# Swapping side chains on a minibinder for a Sphingobium dehydrogenase-like protein

The target is a Sphingobium protein with an Fe-containing alcohol dehydrogenase-like C-terminal domain, and the sequence here may cover only that domain.

Target sequence: MLKLHDFCNRAVLGAASVALHHKLCHTLGGTFDMPHAQTHTAVLPHAIAYNAPSVPEAMERASRALGGGDPATKLYELAVGLGAEMSLAKLGMPKDGIAKAAALAVANPYPNPRPITEEGIVQLLSRAVEGLPPITA

The starting minibinder has 81 residues arranged in two helices: SREERRERMIKLLRIELAALRAMVEGAMDEFREEMERLEREEGSEEVEEAKRAVERQRRIVEEWARESEEDFERELEELEQ

Co-folded model of the target and the binder:
């Protein structure tokens, strides 16, 4: 059991931001009928920041692809500089929907190297709703 | 203008798609390394269960990554016509 659990945790270290990002965007799009690509843009920095402490090699690869720097911060600043809407509220998410979205996003197990908690997702969405920068280490 | 915002959005989506692809590459490398590690272990039911778990997680990540890439690509096609 412990040996199998260790192998599984190591295997998902690089997967974290992809799976969490996808789950959040799918939940928001399905629950609140939000525009797909714009929602992906607004969520991406937050999903990356959530898992960054647990996936340093994946973050290094993403950093190289972005020309250096912290990937979550870099993507947020690039999106703002290019005029993207980063507020989930302005993209159609009701502010009183955070608890519902967080509960749905943690439902049904999926791989993630950092424990996904309802409280952690509420904090993530609370910042994304207002278009604030991601929480970084 | 409308066309300037369109071009900025195209640029942003391409950057985000490149970042997503880099993260997916990293994930696939880690799954490959873990499978190679397990293949060097002596056979046992525990090792075979670990191999199946790694492969299952790899398939989930690959499928969800493909879906996310398709969403970005669809929006790029619509913007680029």
């Amino acid at each position: 059991m412990l040996k199998l659990h260790d192998f599984c945790n190591r295997a998902v270290l690089g997967a974290a931001s992809v799976a969490l990002h996808h789950k959040l965007c799918h939940t928001l799009g399905g629950t609140f009928d939000m525009p797909h690509a714009q929602t992906h843009t607004a969520v991406l920095p937050h999903a990356i920041a959530y898992n960054a402490p647990s996936v340093p090699e994946a973050m290094e690869r993403a950093s190289r692809a972005l020309g250096g720097g912290d990937p979550a911060t870099k993507l947020y600043e690039l999106a703002v500089g290019l005029g993207a809407e980063m507020s989930l509220a302005k993209l159609g998410m009701p502010k009183d929907g955070i608890a519902k979205a967080a509960a749905l996003a943690v439902a049904n197990p999926y791989p993630n190297p950092r424990p996904i908690t309802e409280e952690g997702i509420v904090q993530l969405l609370s910042r994304a709703v207002e278009g604030l920068p991601p929480i970084t280490a | 203008s409308r066309e300037e915002r369109r071009e900025r959005m195209i640029k942003l989506l391409r950057i985000e798609l490149a970042a997503l692809r880099a993260m997916v590459e990293g994930a696939m490398d880690e799954f490959r390394e873990e499978m190679e590690r397990l293949e060097r272990e002596e056979g046992s039911e525990e090792v075979e269960e670990a191999k199946r778990a790694v492969e299952r997680q790899r398939r989930i990540v690959e499928e969800w990554a493909r879906e996310s890439e398709e969403d970005f690509e669809r929006e790029l096609e619509e913007l680029e016509q």

The site is mostly helical. It includes a stretch of small and nonpolar target residues from Phe7 to Ala19, a histidine cluster (His21, His22, His26, His36 and His40), and a leucine-rich patch beside Thr41. All structures and binding effects here are model predictions, and experiments might show something different.

## R37I + Q57K

Predicted affinity falls with R37I + Q57K. Binder Ile37 removes a like-charge approach to target Arg10 but makes no steady contact. Lys57 keeps target Val12 and trades Pro111 for Cys8, while binder Glu30 loses a backbone hydrogen bond to target Gly14. Either swap could be responsible.

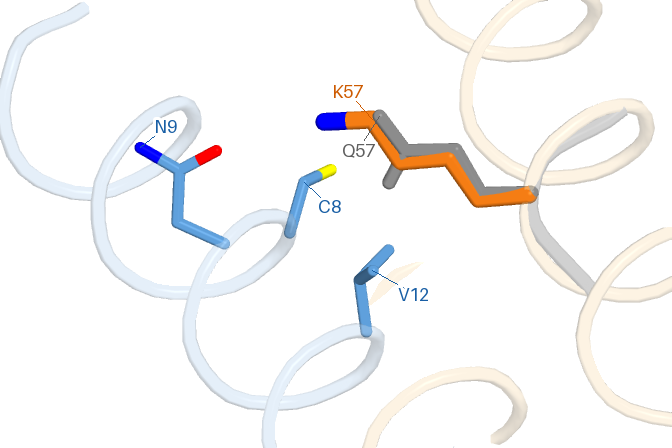
Q57K beside target Cys8, Asn9 and Val12, with the old side chain gray, the new one orange and target residues blue. In every panel, a dashed line is a polar contact in that particular model; the discussion ignores those that don't recur across predictions.

## F31L + E34A

F31L + E34A scores about level with the starting design. Binder Leu31 covers target Val12 and Ala15, where phenylalanine covered Ala11 and Val12, and Ala34 still reaches target Phe7. Smaller nonpolar side chains seem adequate here.

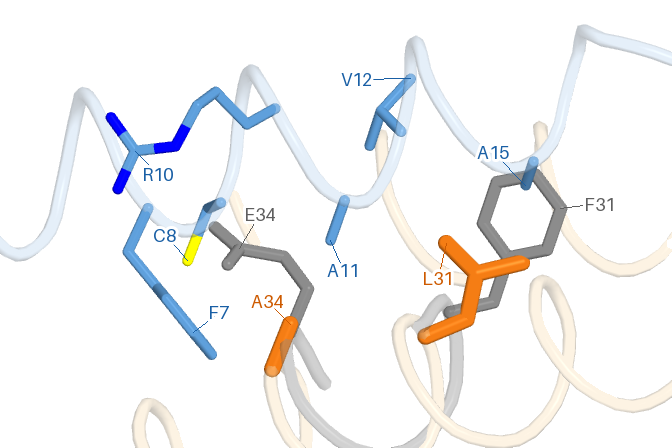
F31L and E34A near target Phe7, Ala11, Val12 and Ala15.

## R8Y + L12F

With R8Y + L12F, the modelled interface deteriorates sharply, and no reliable binding mode emerges. Binder Arg8 had hydrogen-bonded to the backbone of target Leu82, while Leu12 lay against Ala79 and Leu82. Two aromatic rings may be too bulky for this corner.

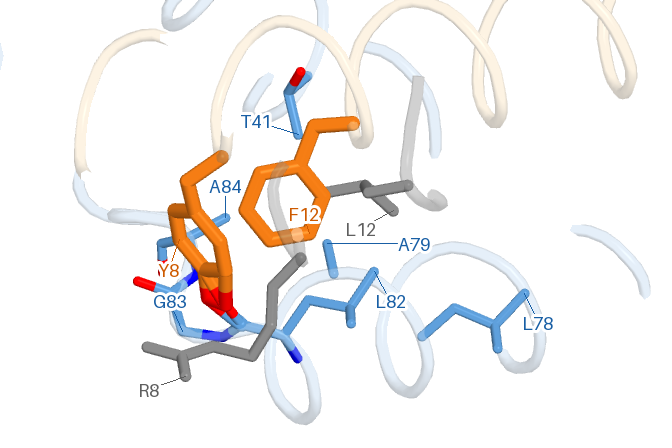
R8Y and L12F around target Ala79 and Leu82.

## E67V + F72Y

E67V + F72Y is expected to enhance affinity greatly, and becomes the best design so far. Binder Val67 still touches target His22, without glutamate's hydrogen bond. Tyr72 keeps target His40 and adds His21, and its polar-tipped ring plausibly suits these histidines. The pose also shifts, bringing binder Leu13 onto target Ala37 and Leu20 onto Leu44, so the gain may be spread across the interface.

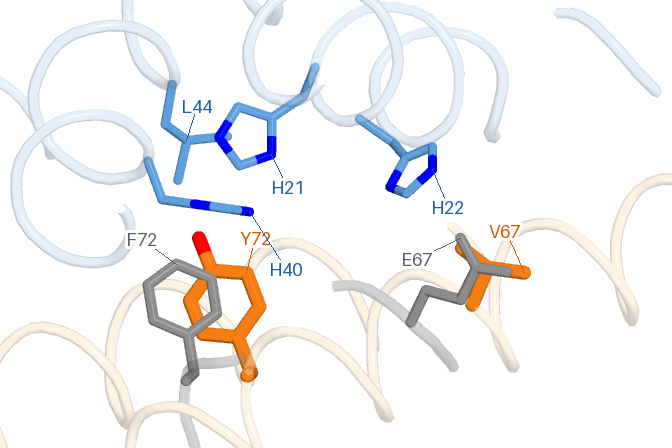
E67V and F72Y among target His21, His22 and His40.

## E16P + E75A

E16P + E75A scores far below the best design so far and cannot be placed with confidence. The swaps remove the side-chain hydrogen bonds from binder Glu16 to target Thr41 and from Glu75 to His36. Proline may also distort the first helix.

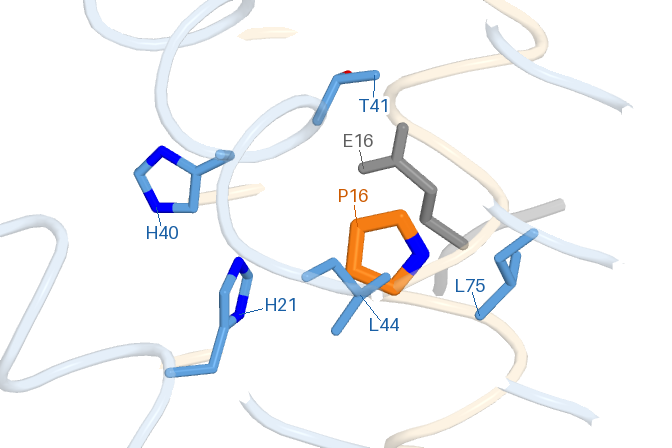
E16P laid onto the earlier pose, near target Thr41 and Leu44.

## A50M + Q57G

A50M + Q57G is expected to reduce affinity. In a shifted pose, binder Met50 leaves target Leu4 for Cys8 and Val12, which Gln57 used to cover, while Gly57 only grazes Ala15 and Val18. The salt bridge from binder Asp29 to target Arg61 disappears. Glycine's poor helix propensity could add to the cost.

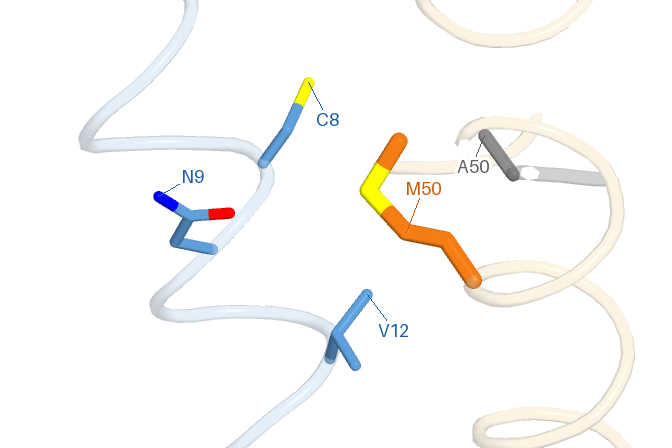
A50M beside target Cys8, Asn9 and Val12.

## E16D + E34A

Predicted affinity falls steeply with E16D + E34A. Binder Asp16 retains the hydrogen bond to target Thr41 and the contact with Leu44, but no longer packs against Thr41. Ala34 just brushes target Phe7. Since E34A was tolerated in an earlier pair, I suspect the shorter acid, though these modest contact changes hardly explain so large a drop.

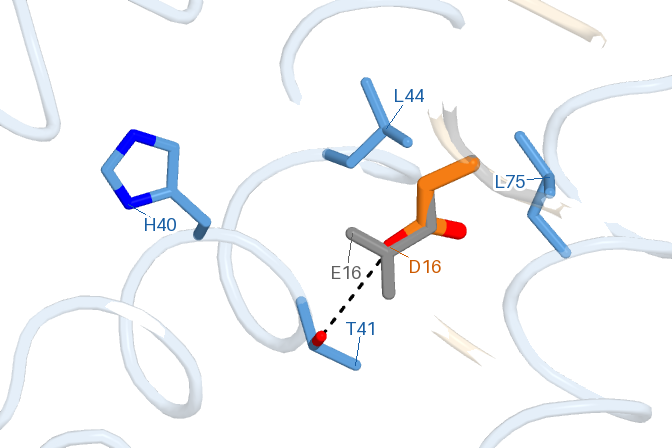
E16D beside target Thr41 and Leu44.

## R8M + A22W

The modelled interface deteriorates badly under R8M + A22W, leaving no dependable pose. Binder Met8 cannot donate arginine's hydrogen bond to the backbone of target Leu82. Ala22 was already skimming target Arg61, Ala62 and Ala65, so tryptophan may not fit.

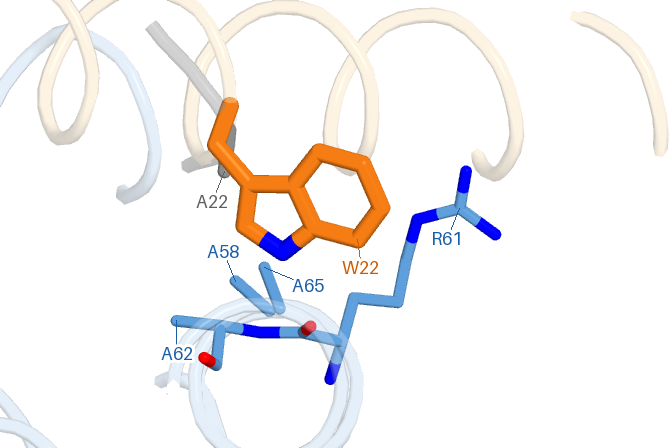
A22W facing target Arg61, Ala62 and Ala65.

## E34A + Q57K

E34A + Q57K leaves predicted affinity essentially unchanged. Binder Ala34 keeps target Phe7, and Lys57 hydrogen-bonds to target Asn9 and the Cys8 backbone while still touching Val12. Binder Trp64, however, loses target Val12, Ala15 and Ala16, perhaps cancelling the benefit.

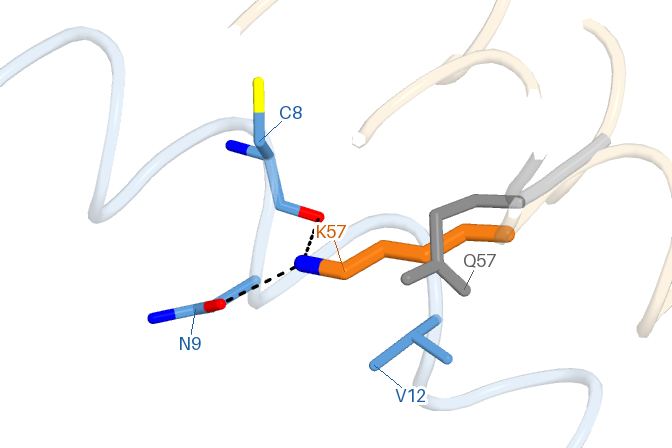
Q57K next to target Cys8, Asn9 and Val12.

## A27L + E30P

A27L + E30P scores much like the best design so far. Binder Leu27 settles against target Gly14, Val55 and Ala58, which alanine did not reach, and Pro30 removes a charge close to target Glu57. Packing lost at target Leu44 and Val12, or strain from proline, may offset these gains.

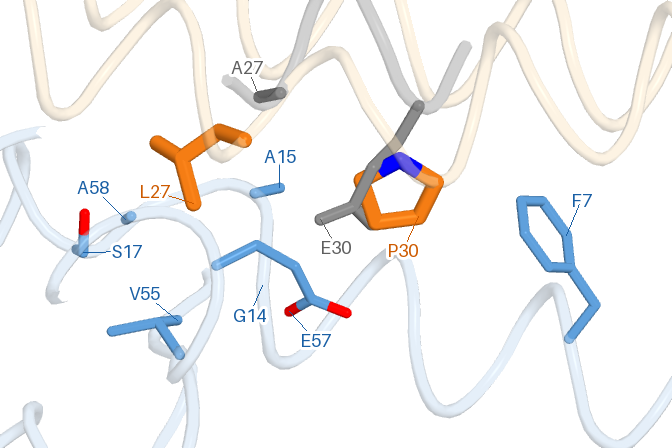
A27L and E30P near target Phe7, Gly14, Val55, Glu57 and Ala58.

## L13I + A22K

L13I + A22K is expected to reduce affinity severely, and yields no convincing pose. Binder Leu13 had rested on target Ala37, and β-branched isoleucine may fit differently. Lys22 would put a long, positive side chain near target Arg61. Like the tryptophan candidate, this suggests limited room at position 22, although neither isolates it.

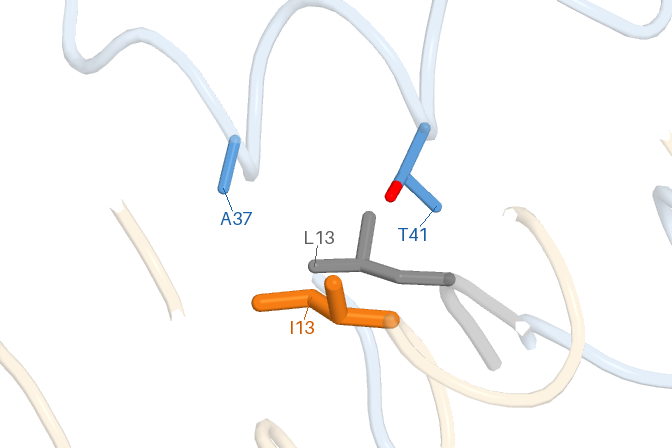
L13I near target Ala37 and Thr41.

## E16L + E25D

Predicted affinity plunges with E16L + E25D, and the binder's placement becomes uncertain. Binder Leu16 cannot hydrogen-bond to target Thr41. Glu25 had only a glancing contact with target Arg61, making its shortening the less likely cause.

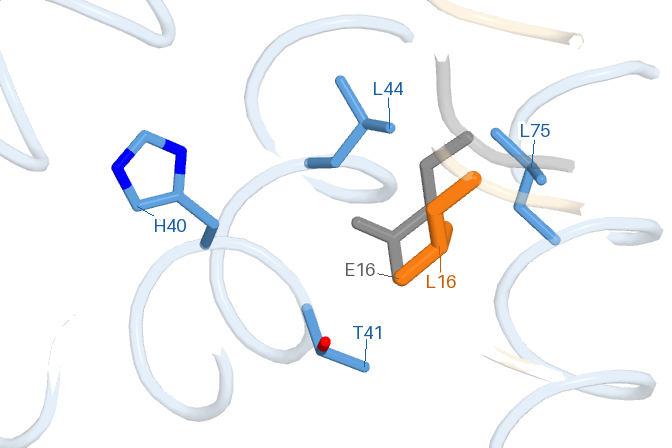
E16L near target His40, Thr41 and Leu44.

## E16L + E30L

E16L + E30L also scores far below the best design so far, again without a trustworthy pose. Removing binder Glu30's charge near target Glu57 does not compensate. The shared leucine points to position 16, where proline, aspartate and leucine have all accompanied large losses. Glutamate's reach and polarity probably both matter.

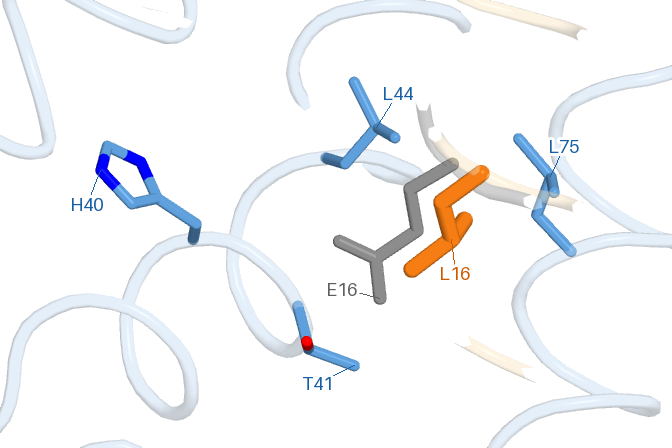
E16L among target Thr41, Leu44 and Leu75.

## L20I + V67E

The modelled interface improves with L20I + V67E, making it the best design so far. Binder Ile20 touches target Val18 and Leu44 just as leucine did, and the restored Glu67 lies against His22 without regaining its hydrogen bond. Binder Ala22 now packs against target Arg61, but the contacts explain little of the gain. Valine's dispensability hints that Tyr72 drove the earlier improvement.

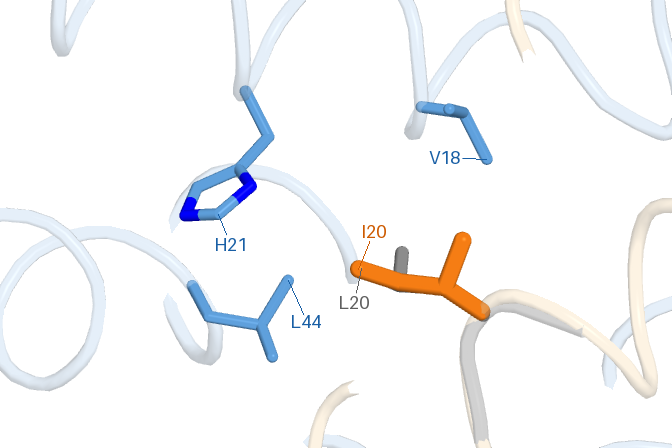
L20I beside target Val18, His21 and Leu44.

## G26W + A53E

Predicted affinity rises with G26W + A53E, and both swaps are carried forward. Where glycine scarcely reached target Arg61, binder Trp26 spreads across Arg10, Ala11, Gly14, Glu57, Ala58 and Arg61. Glu53 gives up alanine's faint touch on target Cys8 and finds no steady partner. The indole filling vacant space is the likelier source of the gain, which comes despite binder Glu30 losing a salt bridge to target Arg10.

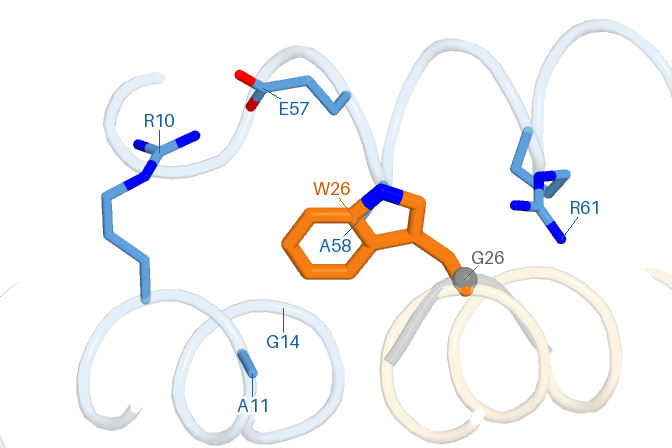
G26W among target Arg10, Ala11, Gly14, Glu57, Ala58 and Arg61.

## M23I + I60M

M23I + I60M makes no appreciable difference to predicted affinity and is not kept. Binder Ile23 retains target Met59 and exchanges Ile48 for Ala62. Met60 keeps target Pro111 and adds Val12, which binder Val61 gives up. This looks like an even trade of hydrophobic packing.

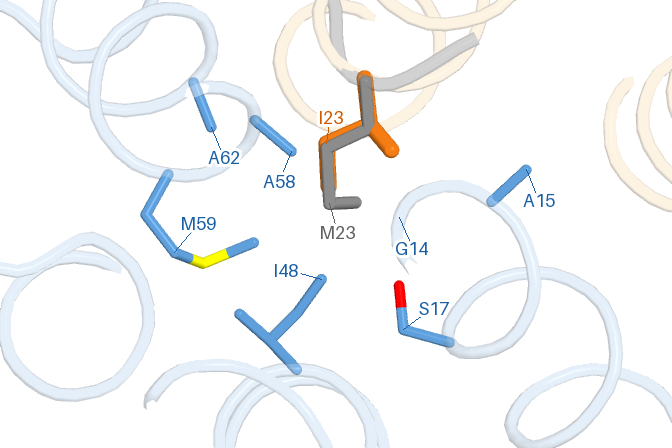
M23I near target Ile48, Met59 and Ala62.

## I20F + V61Y

I20F + V61Y is expected to reduce affinity substantially. Binder Phe20 keeps target Val18 but loses Leu44, and Tyr61 moves from target Val12 and Ala15 to Ala15 and Val18. The rings may wedge the helices away from the target, since binder Met23 also loses Met59 and Trp26 loses Arg10.

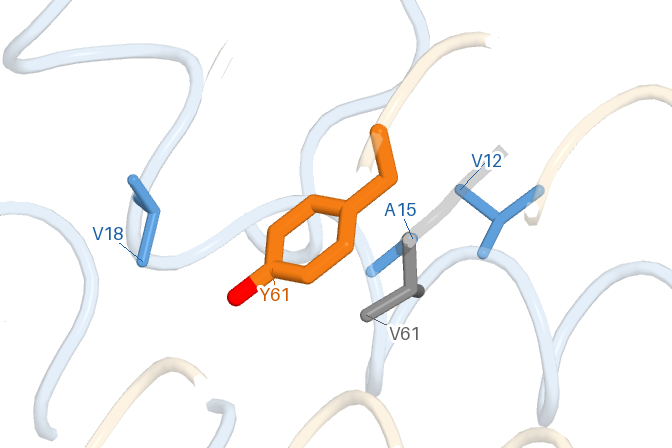
V61Y against target Val12, Ala15 and Val18.

## E67Y + D71Q

With E67Y + D71Q, predicted affinity falls a long way. Binder Tyr67 still contacts target His22, but Gln71 gives up aspartate's hydrogen bonds to His22 and His26 and lies against His40 instead. Those lost bonds are a plausible cause, though tyrosine's bulk may contribute.

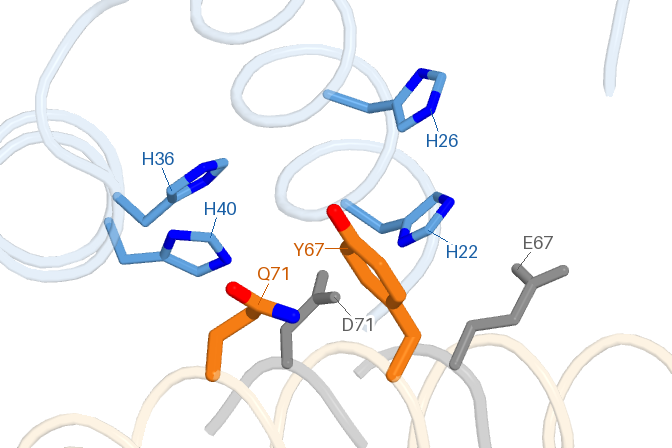
E67Y and D71Q among target His22, His26, His36 and His40.

## What this target wants from a binder

The best design overall comes from the G26W + A53E candidate and differs from the start by L20I + G26W + A53E + F72Y. It scores far above the starting design, with a confidently modelled interface.

Final sequence: SREERRERMIKLLRIELAAIRAMVEWAMDEFREEMERLEREEGSEEVEEAKREVERQRRIVEEWARESEEDYERELEELEQ

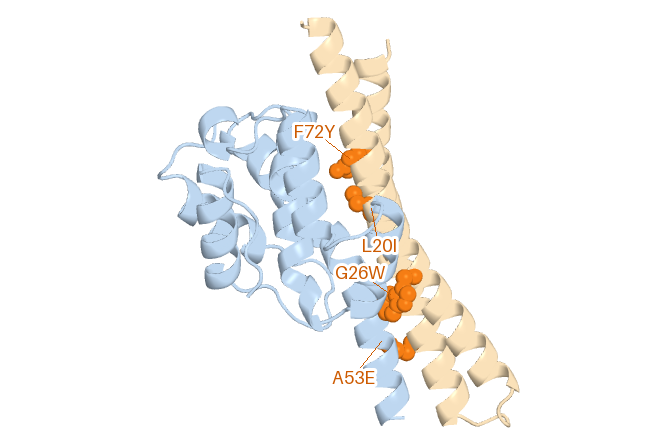
The final complex, with the target pale blue, the binder pale orange and the changed side chains as orange spheres.

On the first helix, the predictions favor binder Glu16 against target Thr41 and Leu44, an aliphatic residue at 20 against Val18 and Leu44, and Trp26 over the small residues between Arg10 and Arg61. They also favor retaining binder Arg8 and Leu12 at target Leu82, Leu13 at Ala37, and a small residue at 22.

On the second helix, they favor compact Val61 and broad Trp64 over the target's alanine-rich stretch. The histidine cluster appears to suit polar partners: binder Asp71 for His22 and His26, Tyr72 for His21 and His40, and Glu75 for His36. Binder positions 23, 31, 34 and 60 look more forgiving.

The predictions argue most consistently against replacing Glu16. They also discourage aromatic rings at 8, 12, 20 and 61, long side chains at 22, and giving up Asp71's hydrogen bonds. Because every swap came with a partner, each of these assignments remains an inference.